Student: The target is an ANR family transcriptional regulator from Lelliottia.

Target sequence: MVLAEGGELTELRRYERARYLEFAAAAARHEREGRYTAAAESWGEALKTARGVDVDWSQSRLTLCLMYARSPHPPRTAADRTAMVG

Starting antibody Fv, with heavy (HC) and light (LC) chains each numbered sequentially: VH: EVQLVESGGGVVQPGRSLRLSCAASGFTIDMYFMHWVRQAPGKGPEWVAVIYPVTDNKHSADSVKGRFTISRDNSFNTLYLQMNSLGPEDTAVYYCARARPPPGIPSGNQGFDFWGQGTLVTVSS VL: QSVLTQPPSVSGAPGQRVTISCTGSSSNIGADYEVHWYQQLPGRAPKLLIFDDNERPSGVPDRFSGSKSGTSASLAITGLQTEDEAYYYCQSYDDDLNARVFGGGTKVTVL

Tutor: All structures and effects here come from comparing computed models, not from measurement.

Student: What happens with HC G104N and LC S27K?

Tutor: The variant is predicted to diminish binding, so the parent stays. HC Gly104, in CDR-H3, makes a backbone hydrogen bond to target Arg32, whereas Asn has no lasting contact. LC residue 27 only grazes target Arg13 either way.

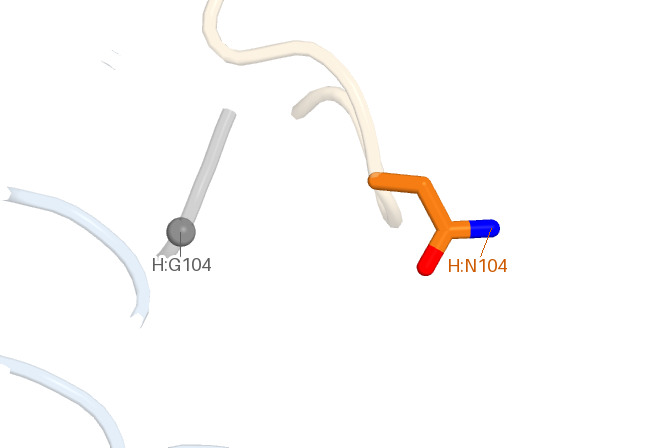
HC G104N with the old binder overlaid on the new pose, old side chain gray and new orange; target residues, blue elsewhere, are too distant to draw. Throughout, dashed lines are the polar contacts of just the one model drawn; the description keeps to bonds found in a majority of the models.

Student: And HC P102L with HC S107T, both in CDR-H3?

Tutor: That pair is computed to be unfavorable. Thr keeps a hydroxyl but loses the hydrogen bond from HC Ser107 to target Arg17, perhaps because its methyl hinders the fit. Leu, like the proline, hardly reaches the target.

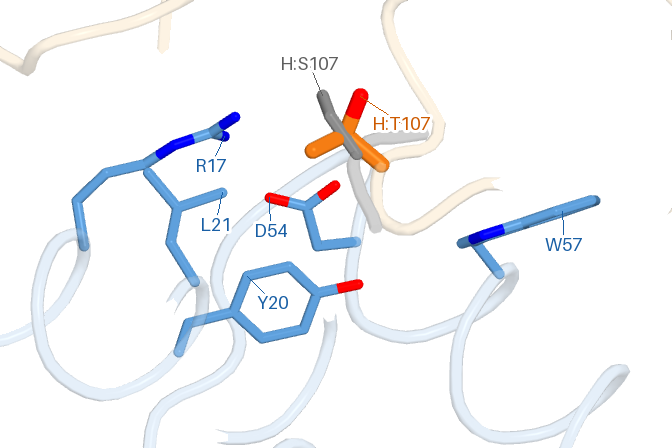
HC S107T with target Arg17, Tyr20, Leu21, Asp54 and Trp57.

Student: What about HC P103H and LC A31L?

Tutor: They are about level by the score, and the parent stands. HC residue 103 trades packing on target Asp80 for Glu31, while LC Leu31 rests against target Arg13 as alanine does.

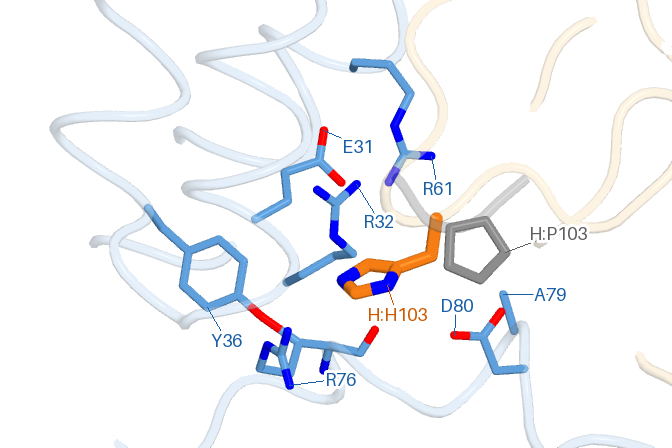
HC P103H with target residues including Glu31, Arg32 and Asp80.

Student: How do HC F33L and HC T55A fare?

Tutor: They are predicted to boost binding, and this becomes the parent. In CDR-H1, Leu still packs against target Trp57, so an aromatic ring seems unnecessary. Ala55 in CDR-H2 gives up a faint touch on target Ser60, which HC Tyr52 now packs against. Neither substitution can be credited alone.

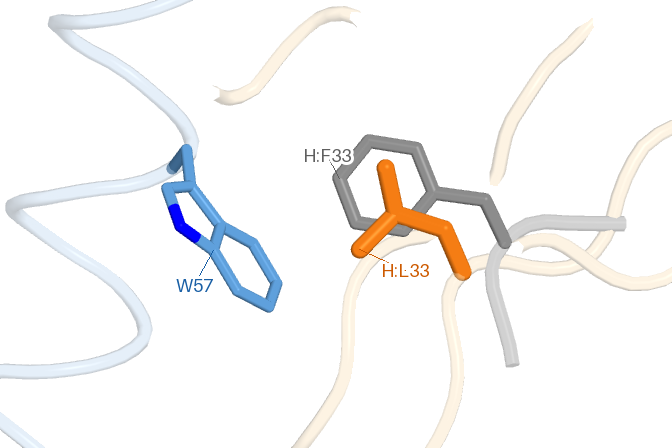
HC F33L with target Trp57.

Student: Suppose we add HC F27Y and LC G30E?

Tutor: The pair is computed to be neutral and is left behind. HC residue 27 stays off the interface. In CDR-L1, Glu30 swaps glycine's backbone hydrogen bond to target Arg14 for packing on Thr10, and a new bond from LC Ser26 to target Arg13 may compensate.

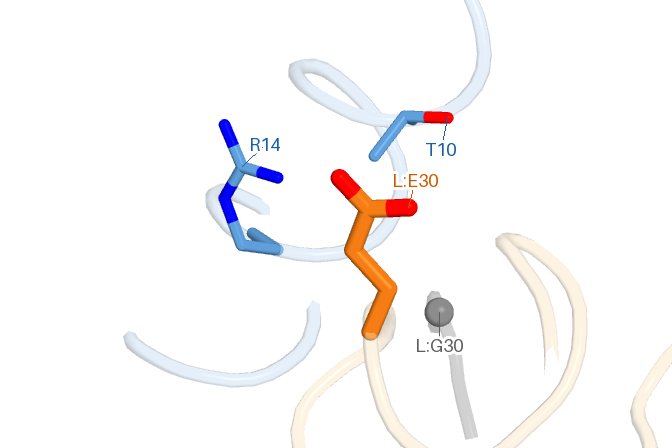
LC G30E with target Thr10 and Arg14.

Student: And HC P103M with HC G104H?

Tutor: This variant is inferior by the score, and it adopts a different pose. Met packs on target Thr82 instead of Glu31, and the backbone bond to target Arg32 again disappears. The loop may need glycine's flexibility, though neither replacement of HC Gly104 comes alone.

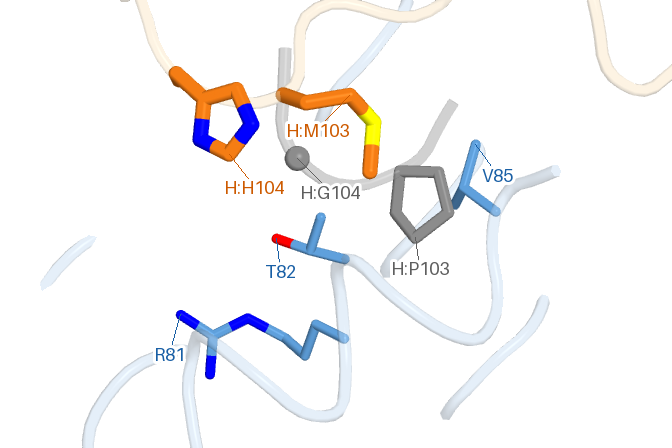
HC P103M and G104H with target Arg81, Thr82 and Val85, the old binder overlaid on the new pose.

Student: What do HC M31Q and LC D32W do?

Tutor: Predicted binding is about unchanged, so the parent remains. HC Gln31 loses methionine's hydrophobic packing on target Leu64. LC Trp32 keeps the backbone bond to target Arg17 and adds packing on Arg14, so gains and losses may cancel.

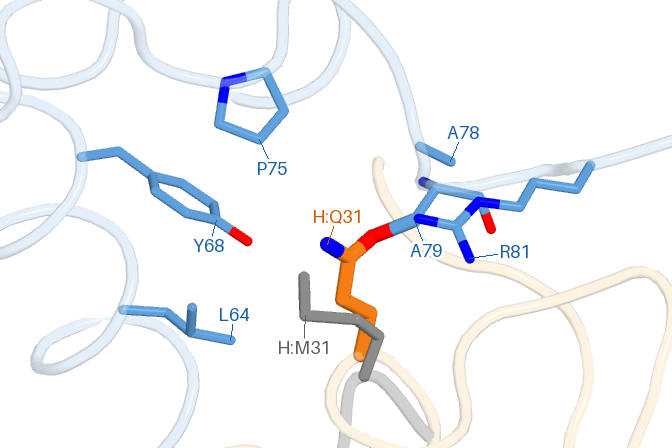
HC M31Q with target residues including Leu64, Tyr68 and Ala78.

Student: How about HC L33Q and LC D32S?

Tutor: These are computed to be favorable and are carried forward. HC Gln33 still packs on target Trp57, and LC Ser32 retains the backbone bond to target Arg17. Both sites accept neutral polar side chains, but the contacts don't explain the gain.

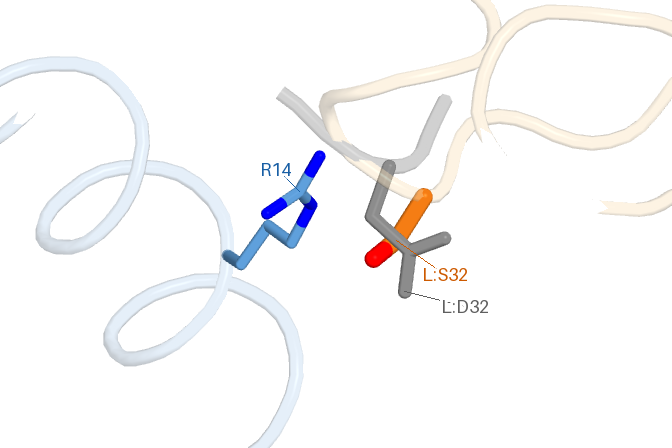
LC D32S with target Arg14.

Student: Then HC P103I with LC S32Y?

Tutor: They are predicted to diminish binding sharply. HC Ile103 loses proline's light contact with the target, and HC Pro106 leaves target Ala28. LC Tyr32 makes the same contacts as the tolerated tryptophan, so I suspect the branched isoleucine disturbs CDR-H3.

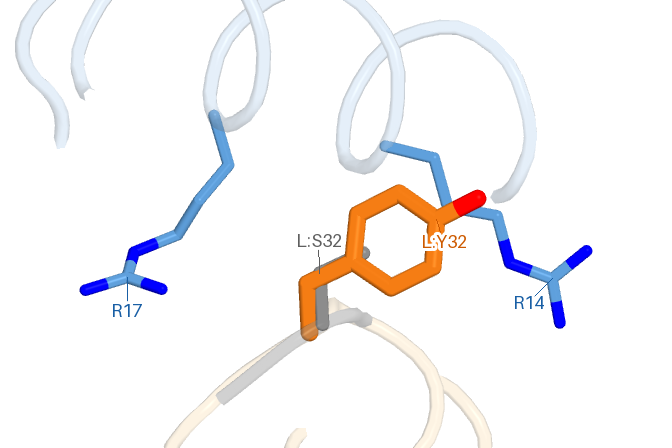
LC S32Y with target Arg14 and Arg17.

Student: What of HC P106S and HC S107Y?

Tutor: The variant is far inferior by the score. HC Pro106 lies against target Ala24, Ala25 and Ala28, a small nonpolar patch suited to its ring. Ser keeps only Ala24 and the backbone bond to target Tyr20. HC Tyr107 packs on target Leu21 but forfeits the hydrogen bond to Arg17.

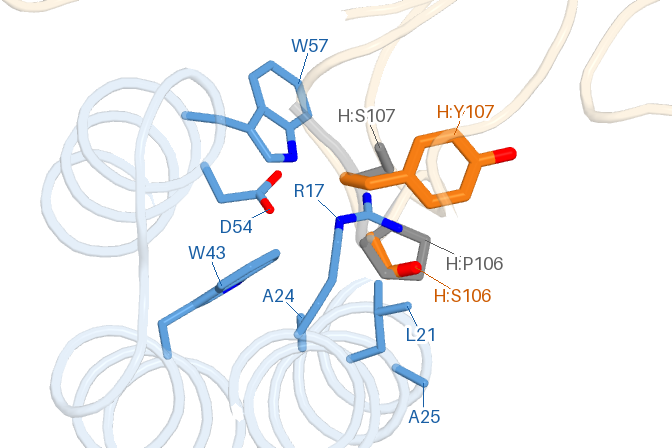
HC P106S and S107Y with target residues including Arg17, Leu21, Ala24 and Ala25.

Student: And HC G108S with LC E34S?

Tutor: That is computed to be strongly unfavorable, with no reliable placement of the antibody. In the parent, HC Gly108 bonds through its backbone to target Asp54, and LC Glu34 forms a salt bridge with target Arg17. Crowding the first site or removing the charge could be responsible.

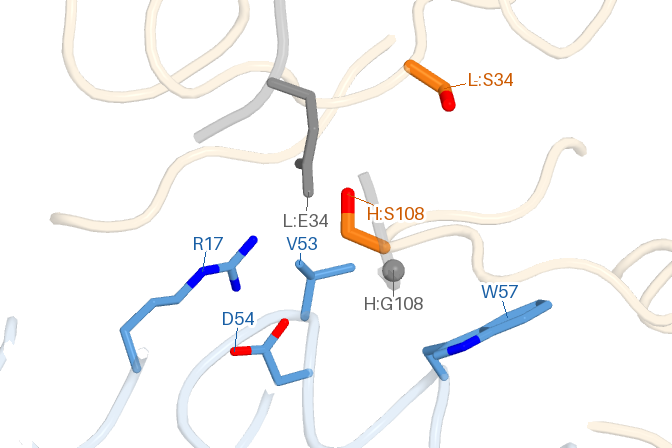
HC G108S and LC E34S with target Arg17, Val53, Asp54 and Trp57.

Student: What comes of HC A55T and LC Y33W?

Tutor: The variant is superior by the score and becomes the parent. In CDR-L1, Tyr33 packs on target Arg17, while the broader tryptophan also covers Arg51, Val53 and Asp54. The restored HC Thr55 packs on target Ser60, and HC Tyr32 gains a hydrogen bond to target Thr82. The wider ring plausibly helps, but its share is unknown.

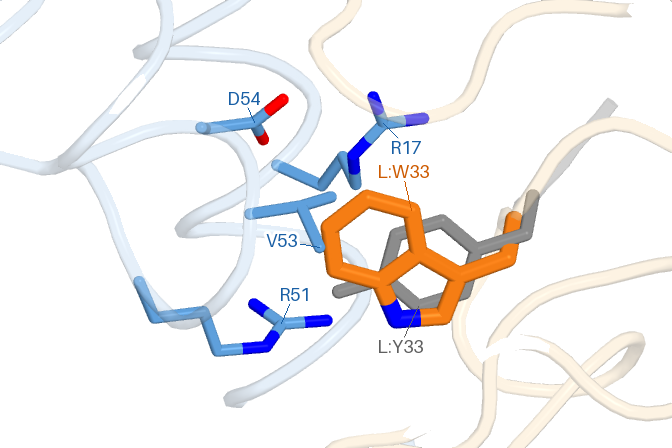
LC Y33W with target Arg17, Arg51, Val53 and Asp54.

Student: How about HC D30T and HC P101V?

Tutor: They are predicted to diminish binding. Neither original residue holds the target steadily. HC Val101 reaches target Ala83 and Val85, but the pose shifts, and HC Pro102 leaves target Arg61. Pro101 may matter by shaping CDR-H3.

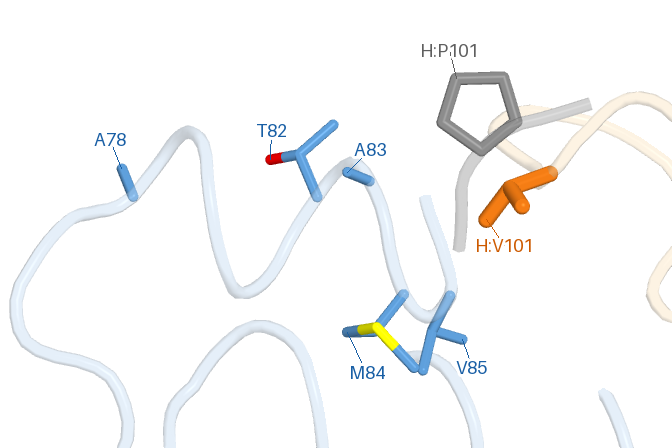
HC P101V with target residues including Thr82, Ala83 and Val85.

Student: And HC R100L with LC Y93R?

Tutor: The pair is computed to be highly unfavorable, and the pose becomes uncertain. LC Tyr93, in CDR-L3, packs on target Gly52 and Val53, and arginine would bring positive charge near target Arg51. HC Arg100 has no stable target contact but could support its loop.

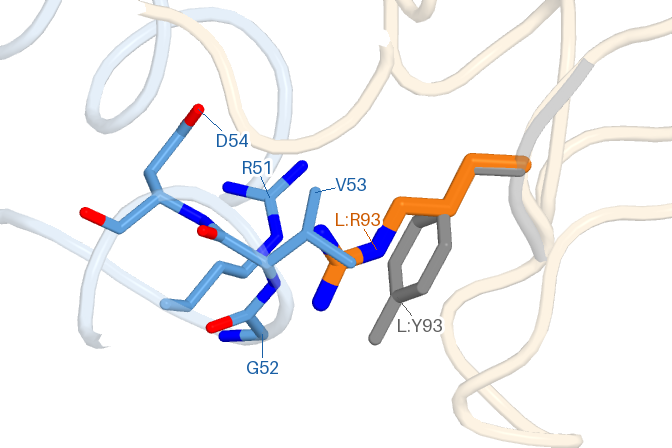
LC Y93R overlaid on the parent's pose, with target Arg51, Gly52, Val53 and Asp54.

Student: What about HC Q33E and HC N109P?

Tutor: This one is inferior by the score. HC Glu33 only skims target Trp57, where Phe, Leu and Gln all pack, so a charge may fit poorly. HC Pro109 reaches Trp57, unlike the asparagine, but HC Pro103 loses target Glu31 and Arg32.

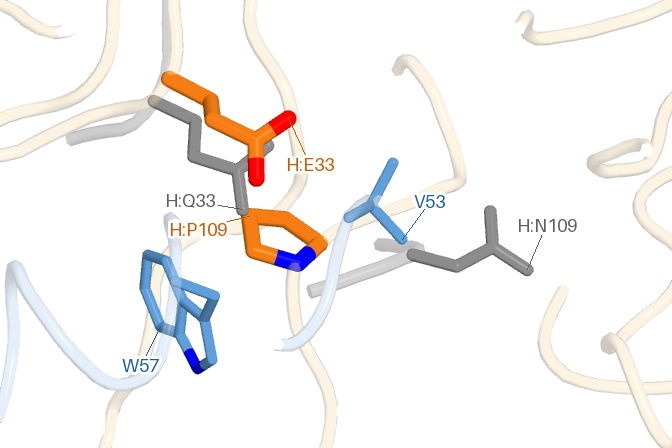
HC N109P and Q33E with target Val53 and Trp57.

Student: What happens with HC V54W and HC Q110F?

Tutor: They are predicted to diminish binding. In CDR-H2, Trp54 adds target Met67 to valine's contacts with Thr63 and Leu64, and HC Phe110 packs on target Trp57 as glutamine does. Yet HC Tyr32, Pro102 and Pro103 lose contacts, suggesting that the bulk unseats neighboring loops.

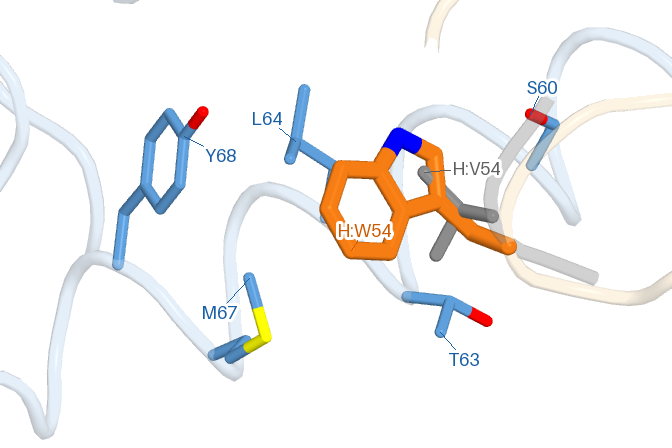
HC V54W with target residues including Thr63, Leu64 and Met67.

Student: And HC N109S with LC D95A?

Tutor: The variant is far inferior by the score, with no dependable pose. LC Asp95, in CDR-L3, forms salt bridges with target Arg13 and Arg51, which alanine cannot do. That is the likelier cause, since HC Asn109 merely brushes target Val53 and Asp54.

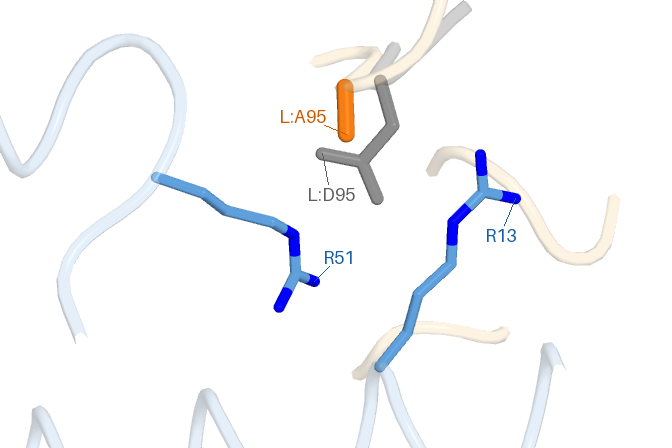
LC D95A overlaid on the parent's pose, with target Arg13 and Arg51.

Student: Which design is best overall?

Tutor: The one carrying HC F33Q, LC D32S and LC Y33W, with HC Thr55 restored. It is far superior to the start by the score, and its interface is confidently predicted.

Final sequence: VH: EVQLVESGGGVVQPGRSLRLSCAASGFTIDMYQMHWVRQAPGKGPEWVAVIYPVTDNKHSADSVKGRFTISRDNSFNTLYLQMNSLGPEDTAVYYCARARPPPGIPSGNQGFDFWGQGTLVTVSS VL: QSVLTQPPSVSGAPGQRVTISCTGSSSNIGASWEVHWYQQLPGRAPKLLIFDDNERPSGVPDRFSGSKSGTSASLAITGLQTEDEAYYYCQSYDDDLNARVFGGGTKVTVL

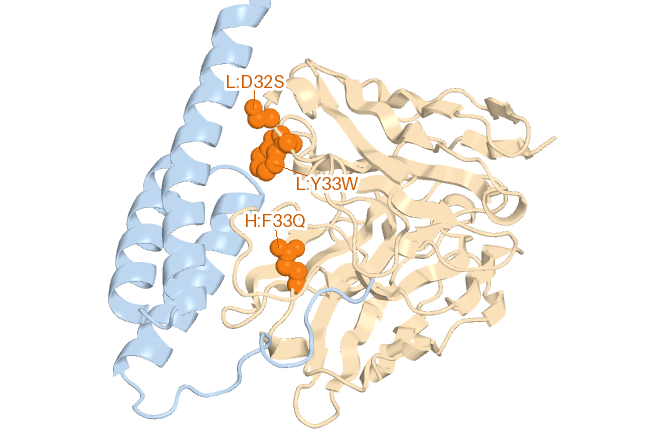
The final complex, target pale blue and binder pale orange, with side chains that differ from the start as orange spheres.

Student: So what does this target want from a binder?

Tutor: The predictions favor acidic side chains facing its arginines: LC Glu34 for target Arg17, LC Asp95 for Arg13 and Arg51, and LC Asp96 for Arg13. They also favor a broad aromatic at LC 33, with LC Tyr93 against target Gly52 and Val53.

On the heavy chain, they favor an uncharged residue at 33 against target Trp57 and a compact Val54 against target Leu64. CDR-H3 does best with its prolines and glycines intact, especially Pro106 on the target's alanine patch and Gly108 beside target Asp54, and with Ser107 bonding to target Arg17.

They argue against removing those salt bridges, putting positive charge at LC 93, or crowding CDR-H3 for extra contact. Since the substitutions come in pairs, each single-position preference remains an inference.